Antibody Fv edits against a bacterial luciferase-like domain-containing protein

Target, a bacterial luciferase-like domain-containing protein (possibly one domain of it): MFYYLTEDRRQAEELLVEVVSPTLGRSVELLRERLLIGTPAECAEKLTRLQAAGVQRVFLWPVEDETSQLVRFHEQVLPQLPS

Starting Fv: VH: EVQLQESGPSLVKPSQTLSLTCSVTGDSVTRDVWSWIRKFPGNKLEYMGYIALNGNTYYHPSLKSRISITRDTSKNQYYLQLNSVTTEDTATYYCASRRYYVWGAGTTVTVSS VL: DIVLTQSPATLSVTPGDSVSLSCRASQSIYSYLHWYQQKSHESPRLLIKYADERASGIPSRFSGSGSGTDFTLSINSVETEDFGMYFCQQAGDLPSTFGGGTKLEIK

Predicted structure:
């Protein structure tokens, strides 16, 4: 699953429209719903829903800024997860 | 700073294949969605297609049977091939980045006998 | 294809005038519209992205507005370096499409 953590909603929309949608060949509406692009809290909520639906493992890939995004995910998303 | 430069022939004969190169500096050709766009005489712009991060391509439906966009990661370049050209393909051709909104200076291609 | 209609085709103005350029879409493109400037023998330059976001390094006399189908680029107090072509691009649907352009020229 692709992810990108940002507090900037315009940046999130821009990444979906300019980069992610063209790359995956899917609509922005579908990707906004299914990908982990947004705030740490929004991403944690989606992951919690996947866990509740029985998903045991998710592979994560940052859209860009790999090192920074990995650190932010560890510091800001993982602590918000129930497990 | 990302920069793009088009190169290729300025004159191509009808029925031949037009081949252009876009040289990218300042970022990797694998880290963006890279477009080809052309401007016809009379200033009409047409979005021809793109090659994306994972190598997936999109082609304008009117060009789909004739167009190919490819890349070479070792040279940091991507390419346009347009087969079976006619005089209607006379235009200035641009390469462009979607992430940075940067365009090349353009290269004018004339299709003529 | 989404058709973008720009008007007027030509604006003749004196430096210091304020102008508005129109771009209308044939169907809603939300705010997925970009404005570019292209001077003779130069690459197009992004002015405004997503209807109203000024690109880095663009003077504050440029501003954009609109959503849905009607979009406006405004230039307060035109300067001599502003003369040239202006075109809009929609980025929300494939194929991406462009307006026919507005030429800003000295009166």
């Amino acid at each position: 699953m692709f992810y990108y953590l940002t507090e900037d909603r315009r940046q999130a929309e821009e990444l979906l429209v300019e980069v992610v949608s063209p790359t995956l060949g899917r609509s922005v509406e579908l990707l906004r719903e299914r990908l982990l692009i947004g705030t740490p809290a929004e991403c944690a909520e989606k992951l919690t829903r996947l866990q509740a639906a029985g998903v045991q493992r998710v592979f994560l890939w940052p859209v860009e800024d790999e090192t920074s995004q990995l650190v932010r995910f560890h510091e800001q998303v993982l602590p918000q997860l129930p497990s | 700073e990302v920069q793009l430069q088009e190169s290729g022939p300025s004159l191509v004969k009808p029925s031949q294949t037009l081949s252009l190169t876009c040289s990218v500096t300042g970022d990797s050709v694998t880290r963006d969605v890279w477009s080809w766009i052309r401007k016809f005489p009379g200033n009409k712009l047409e979005y021809m297609g793109y090659i994306a991060l994972n190598g997936n391509t999109y082609y304008h439906p009117s060009l789909k049977s004739r167009i190919s966009i490819t890349r070479d990661t070792s040279k940091n370049q991507y390419y346009l091939q347009l087969n079976s050209v006619t005089t209607e393909d006379t235009a200035t051709y641009y390469c462009a980045s979607r992430r940075y909104y940067v365009w090349g200076a353009g290269t004018t291609v004339t299709v003529s006998s | 294809d989404i058709v973008l209609t720009q008007s007027p085709a030509t604006l003749s103005v004196t430096p210091g005038d304020s102008v508005s350029l129109s771009c209308r879409a044939s169907q809603s493109i939300y705010s997925y519209l970009h404005w570019y400037q292209q001077k003779s023998h130069e690459s197009p330059r992004l002015l405004i992205k997503y209807a109203d976001e000024r690109a880095s390094g663009i003077p504050s006399r440029f501003s954009g507005s609109g959503s849905g189908t009607d979009f406006t680029l405004s230039i307060n107090s035109v300067e001599t370096e502003d003369f040239g072509m202006y075109f809009c691009q929609q980025a929300g649907d494939l194929p991406s499409t462009f307006g026919g352009g507005t030429k800003l020229e000295i009166k």

Numbering is sequential along each chain. Binder residues are labelled VH or VL, and unlabelled residues belong to the target.

The site is mostly helical and rich in acids. Glu13, Glu14 and Glu18 lie along one stretch with Arg10, followed closely by an uncharged patch of Val19, Pro22 and Thr23. Glu29, Glu64 and Glu66 add further negative charge. In the starting model, VL CDR-L1 and CDR-L2 face the stretch from Arg10 to Glu18, VH CDR-H1 and CDR-H2 cover the uncharged patch, and CDR-H3 reaches Glu14, Glu18 and Glu64.

All structures and outcomes here are computed by prediction, and none is measured in an assay. Each candidate is made from, and compared with, the parent sequence, meaning the best design up to that point.

1. With VL Tyr50Leu, the predicted hold on the target is about the same. This CDR-L2 tyrosine lies against Glu14, Val17 and Glu18 and hydrogen-bonds to Glu18. Leucine keeps only the Glu14 contact, but its backbone bonds to Arg10, while VL Tyr30 and VL Tyr32 pick up Glu29 and Val28. These gains may offset the loss of the ring. The parent sequence stays.

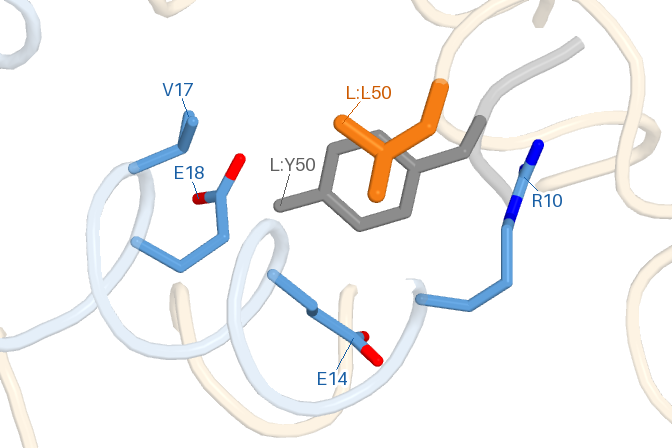
VL Tyr50Leu beside Arg10, Glu14, Val17 and Glu18, with the old side chain gray, the new one orange and target residues blue. Dashes in these pictures mark polar contacts in a single prediction; the text follows the consensus of the predictions, so the two can differ.

2. For VH Asn56Ser with VH Arg98Met, predicted binding worsens. In the parent sequence, VH Asn56 of CDR-H2 bonds to the Thr23 backbone, and VH Arg98 of CDR-H3 forms a salt bridge with Glu18 and bonds to the backbone of Val17 and Glu18. The candidate cannot be placed reliably, so its contacts are unknown. Methionine offers length without charge or hydrogen-bond donors, a plausible cause, though the shorter serine may contribute. Neither edit is kept.

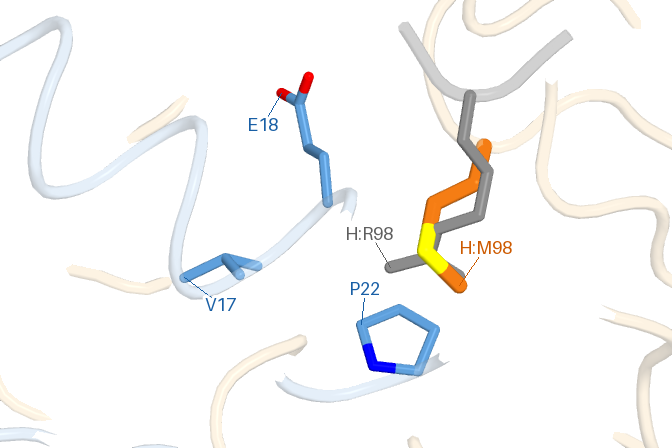
VH Arg98Met with Val17, Glu18 and Pro22.

3. VH Asp32Gly and VL Ala91Val together yield a binder predicted to be tighter. The CDR-L3 alanine only grazes Val17 and Glu18, whereas valine settles against Val17, a good hydrophobic match. The CDR-H1 aspartate has no lasting contact, and glycine just brushes Val19, but the edit removes a negative charge facing an acidic target. VH Leu53 gains Phe2 and Thr23, VH Arg99 gains Leu15, and VH Arg98 loses its bond to the Glu18 backbone. Either edit could be responsible, and both enter the parent sequence.

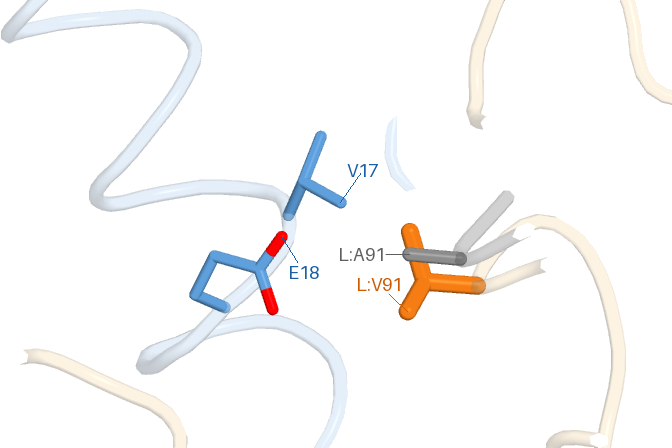
VL Ala91Val with Val17 and Glu18.

4. Predicted affinity after VL Glu53Asp is essentially unchanged. The shorter CDR-L2 acid no longer rests against Arg10 but keeps the salt bridge to it, which suggests that charge matters more than reach here. The parent sequence retains glutamate.

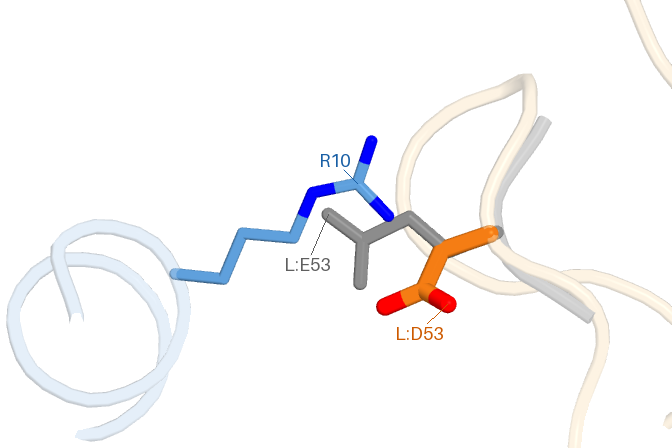
VL Glu53Asp with Arg10.

5. VH Arg99Ser with VL Tyr50Val seems, in the model, to hurt binding severely. VH Arg99 in CDR-H3 lies along Leu15 and Val19 and ends in a salt bridge to Glu64, and serine has neither the length nor the charge for this. Valine likewise cannot supply the tyrosine's bond to Glu18. No dependable pose emerges. Since leucine is tolerated at VL 50, the arginine is the stronger suspect, though valine is not tested alone. Both edits are dropped.

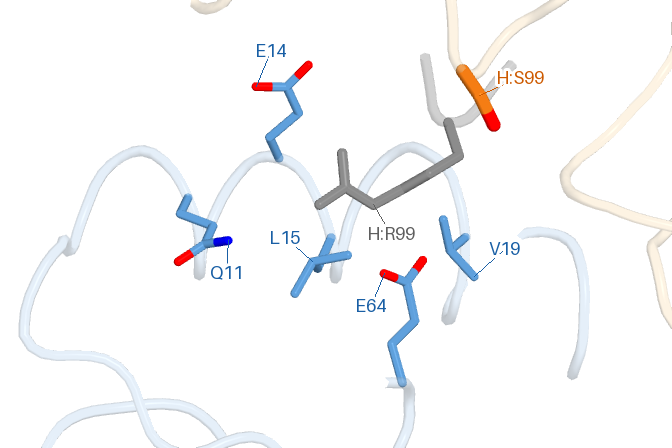
VH Arg99Ser with Gln11, Glu14, Leu15, Val19 and Glu64.

6. VH Ala52Leu with VH Arg98Tyr is a large predicted setback. The CDR-H2 alanine sits against Thr23, where leucine may be too bulky, and tyrosine cannot reproduce the arginine's salt bridge to Glu18. The model finds no convincing arrangement, so both explanations are inferences from the earlier contacts. The parent sequence stands.

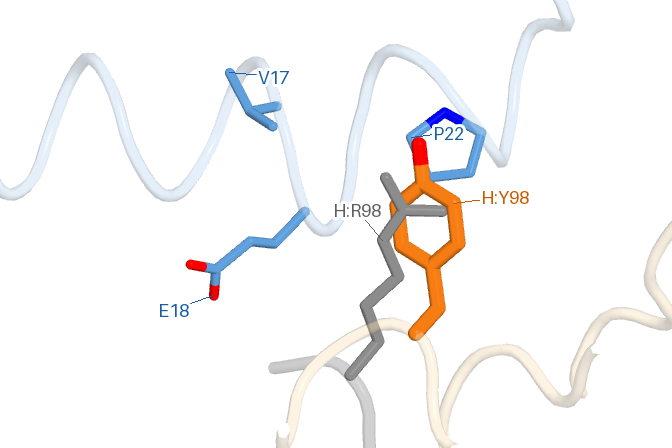
VH Arg98Tyr with Val17, Glu18 and Pro22.

7. With VH Tyr50Arg and VH Leu53Phe, both in CDR-H2, the modelled hold loosens. Arginine keeps the hydrogen bond to the Pro22 backbone but loses the ring's packing against that proline. Phenylalanine meets Phe2, Val19 and Thr23, just as leucine does. VH Arg31 trades Glu66 for Glu64 and Asp65, VL Tyr30 reaches Glu29, and VH Asn56 loses its bond to Thr23. Poorer coverage of Pro22 and Thr23 may explain the result. Neither edit is carried forward.

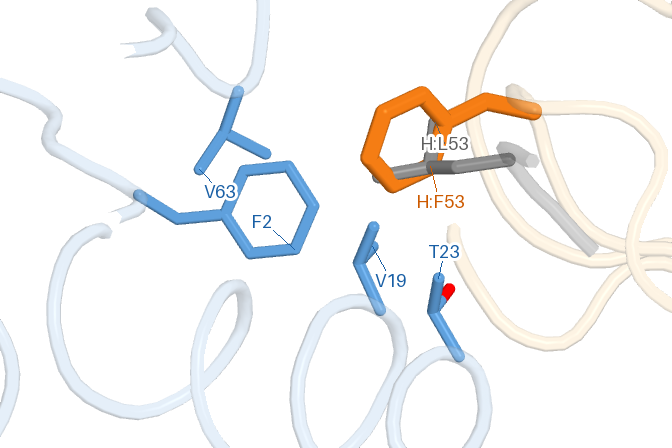
VH Leu53Phe with Phe2, Val19, Thr23 and Val63.

8. For VH Asn54Tyr with VH Arg98Tyr, predicted binding worsens sharply, and the pose is too uncertain to read. VH Asn54 in CDR-H2 has only a glancing contact with Thr23 in the parent sequence, so there is little to lose, although a ring could crowd the loop. The edit shared with candidate 6 points more towards loss of the arginine at Glu18. The parent sequence is retained.

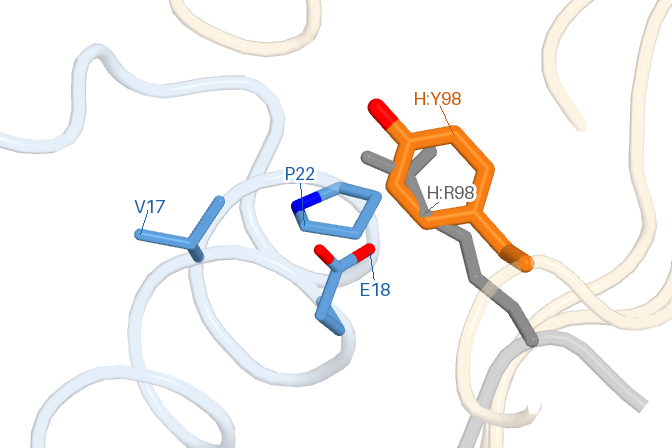
VH Arg98Tyr with Val17, Glu18 and Pro22.

9. VH Asn54His and VL Tyr50Glu yield a looser binder in the prediction. Histidine exchanges a faint Thr23 contact for packing against Phe2. Glutamate gives up the tyrosine's contacts with Glu14, Val17 and Glu18 and lands beside Glu13, where like charges probably repel. VL Tyr32 also loses its hydrogen bond to Glu13. New bonds from VH Leu53 to Thr23 and VH Tyr101 to Glu18, and a VL Tyr30 contact with Glu29, do not make up the difference. Both edits are set aside.

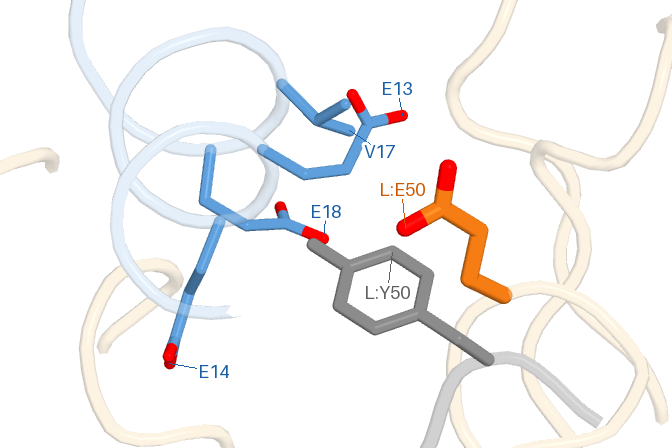
VL Tyr50Glu with Glu13, Glu14, Val17 and Glu18.

10. Computed affinity after VH Arg98Phe and VH Arg99Lys turns out far lower, with no trustworthy pose. Phenylalanine can neither pair with Glu18 nor bond to the Val17 backbone. Lysine preserves the charge that meets Glu64, though with fewer hydrogen-bond donors. The pattern again implicates VH 98 and leaves open whether lysine alone would serve at VH 99. Both arginines stay.

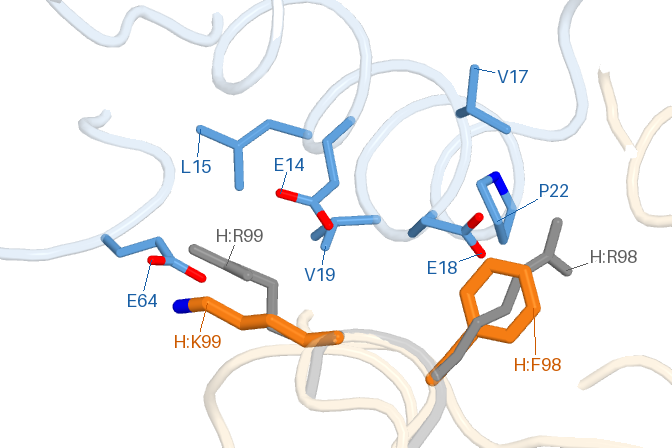
VH Arg98Phe and VH Arg99Lys, laid onto the parent sequence's pose, with Glu14, Leu15, Val17, Glu18, Val19, Pro22 and Glu64.

11. VL Tyr30Lys seems to help predicted binding. The CDR-L1 tyrosine has no consistent partner in the parent sequence, while lysine forms a salt bridge with Glu29. As a lone edit it earns the credit, and the likely reason is that a long, positive side chain engages an acid that was going unused. This candidate becomes the parent sequence.

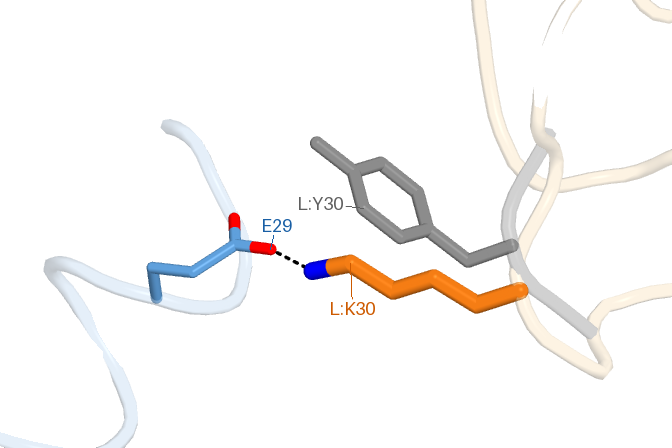
VL Tyr30Lys with Glu29.

12. VH Arg31Ile with VH Asn56Tyr is a neutral change in the prediction. In CDR-H1, isoleucine gives up the Glu66 salt bridge and only skims Glu64. Tyrosine replaces a bond to the Thr23 backbone with packing against Pro22 and Thr23. VH Leu53 gains Val19, while contacts lapse between VH Asn54 and Thr23, VL Tyr32 and Glu13, and VL Asp52 and Arg10. Gains and losses may cancel, or these positions may simply be permissive. The parent sequence does not change.

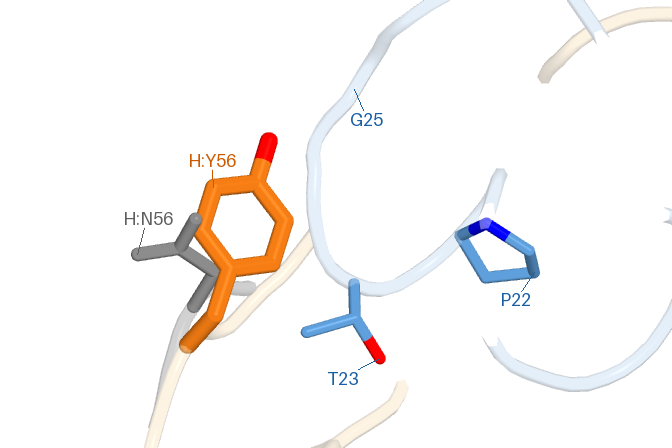
VH Asn56Tyr with Pro22, Thr23 and Gly25.

13. With VH Tyr50Leu and VH Leu53Lys, the predicted hold loosens greatly. Leucine still touches Pro22 but cannot bond to its backbone. Lysine leaves Phe2 and Thr23 for the Val63 backbone and Glu66, while VH Arg31 loses its own bridge to Glu66. VH Asn54 loses Thr23 and VH Arg99 loses a bridge to Glu14, against new contacts from VH Arg98 to Pro22 and VL Leu94 to Gly25. The added charge appears to replace an existing salt bridge at the cost of hydrophobic contact, though the edits cannot be separated. Neither is kept.

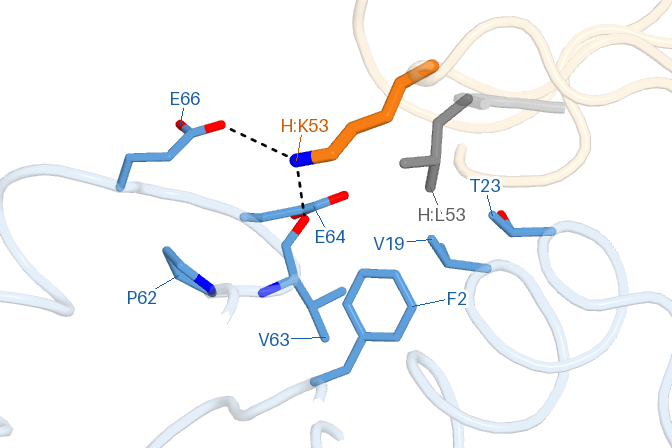
VH Leu53Lys with Phe2, Val19, Thr23, Pro62, Val63, Glu64 and Glu66.

14. For VH Tyr100Arg with VL Ser96Leu, predicted binding improves. Neither original residue has a stable target contact. The CDR-H3 arginine only just reaches Glu64, and the CDR-L3 leucine still has no partner on the target. VH Asn54 gains a bond to the Thr23 backbone, and VL Glu53 stops lying against Arg10. These contacts do not explain the gain well; general attraction to the acidic surface or better loop support is possible. Both edits join the parent sequence.

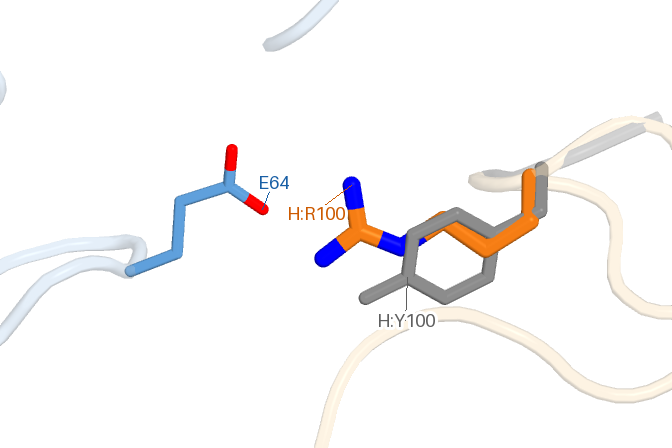
VH Tyr100Arg with Glu64.

15. VH Val33Phe yields a binder predicted to be far looser. The CDR-H1 valine fits against Val19 and Pro22, and with phenylalanine the complex has no reliable pose. The edit stands alone and keeps the position hydrophobic, so size or shape is the likely problem: the ring probably has no room. Valine stays.

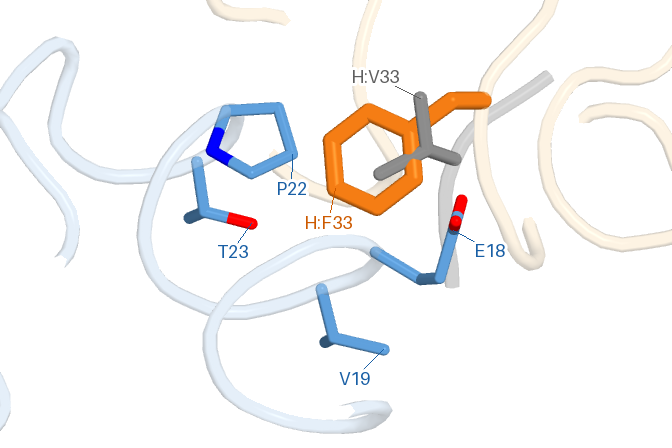
VH Val33Phe with Glu18, Val19, Pro22 and Thr23.

16. Expected affinity after VH Ala52Tyr and VH Tyr101Asn is much lower. Tyrosine puts a large ring where alanine meets Thr23. In CDR-H3, asparagine removes the ring that lies across Glu14 and Glu18 and hydrogen-bonds to Glu14. The model cannot settle on a placement, and crowding, lost contact or both could be the cause. The parent sequence is kept.

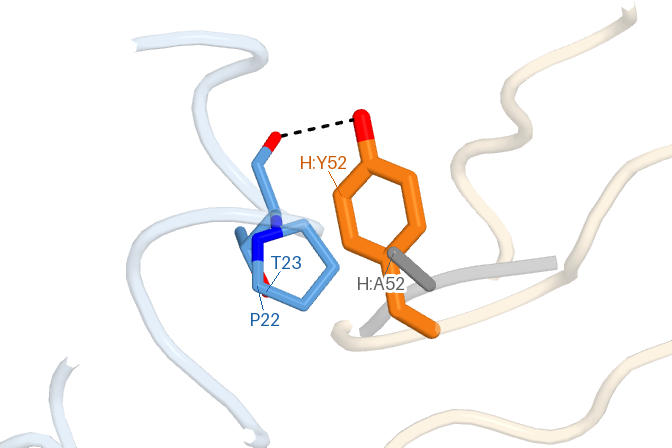
VH Ala52Tyr with Pro22 and Thr23.

17. VH Arg98Asn with VL Val91Leu seems to hurt computed binding. Asparagine hardly reaches Glu18, and both the salt bridge and the bond to the Val17 backbone disappear. Leucine meets Val17 as valine does. VH Tyr101 gains a bond to Glu18, and VL Tyr32 loses its packing against Glu13. With the Val17 side-chain contact preserved, the missing arginine is the likelier cause. Neither edit is adopted.

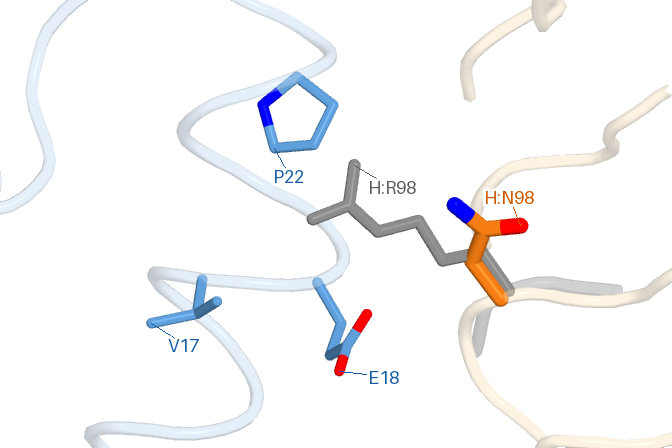
VH Arg98Asn with Val17, Glu18 and Pro22.

The best design is candidate 14, which carries VH Asp32Gly, VH Tyr100Arg, VL Tyr30Lys, VL Ala91Val and VL Ser96Leu. It is predicted to bind far better than the starting Fv, with moderate confidence in the modelled interface.

Final Fv: VH: EVQLQESGPSLVKPSQTLSLTCSVTGDSVTRGVWSWIRKFPGNKLEYMGYIALNGNTYYHPSLKSRISITRDTSKNQYYLQLNSVTTEDTATYYCASRRRYVWGAGTTVTVSS VL: DIVLTQSPATLSVTPGDSVSLSCRASQSIKSYLHWYQQKSHESPRLLIKYADERASGIPSRFSGSGSGTDFTLSINSVETEDFGMYFCQQVGDLPLTFGGGTKLEIK

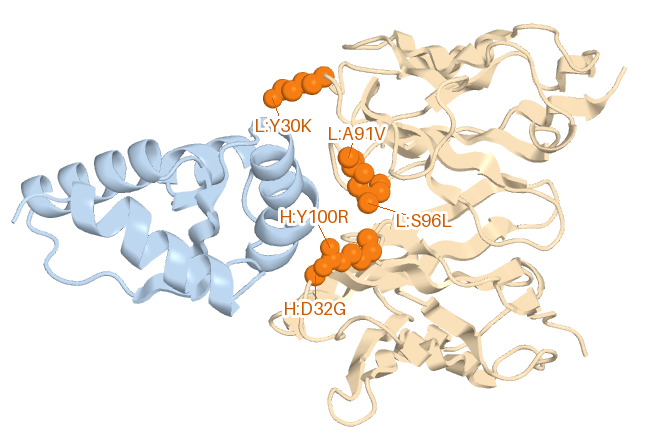
The whole final complex, with the target pale blue, the binder pale orange and side chains that differ from the start as orange spheres.

The predictions favor long, positive side chains facing the target's acids: VH Arg98 at Glu18, VH Arg99 at Glu14 and Glu64, and VL Lys30 at Glu29. Every candidate that replaces VH Arg98 fares worse, although each carries a second edit. VH Tyr101, VL Tyr32 and VL His34 add hydrogen bonds along the same acidic stretch. Arg10 is the exception in charge and takes an acid, with glutamate or aspartate serving at VL 53.

On the uncharged surface, the predictions favor a close fit: valine at VH 33 against Val19 and Pro22, alanine at VH 52 against Thr23, a hydrophobic residue at VH 53 against Phe2, and valine at VL 91 against Val17. Tyrosine at VH 50 both covers Pro22 and bonds to its backbone. There appears to be more latitude at VH 31 and VH 56, and VL 50 accepts leucine. All the retained edits fall where the original residue made little or no contact.

The clearest thing to avoid is a bulky ring at VH 33. Paired edits also argue against enlarging VH 52, removing the CDR-H3 charges, placing an acid at VL 50 near Glu13, and putting positive charge at VH 50 or VH 53 at the expense of the uncharged patch.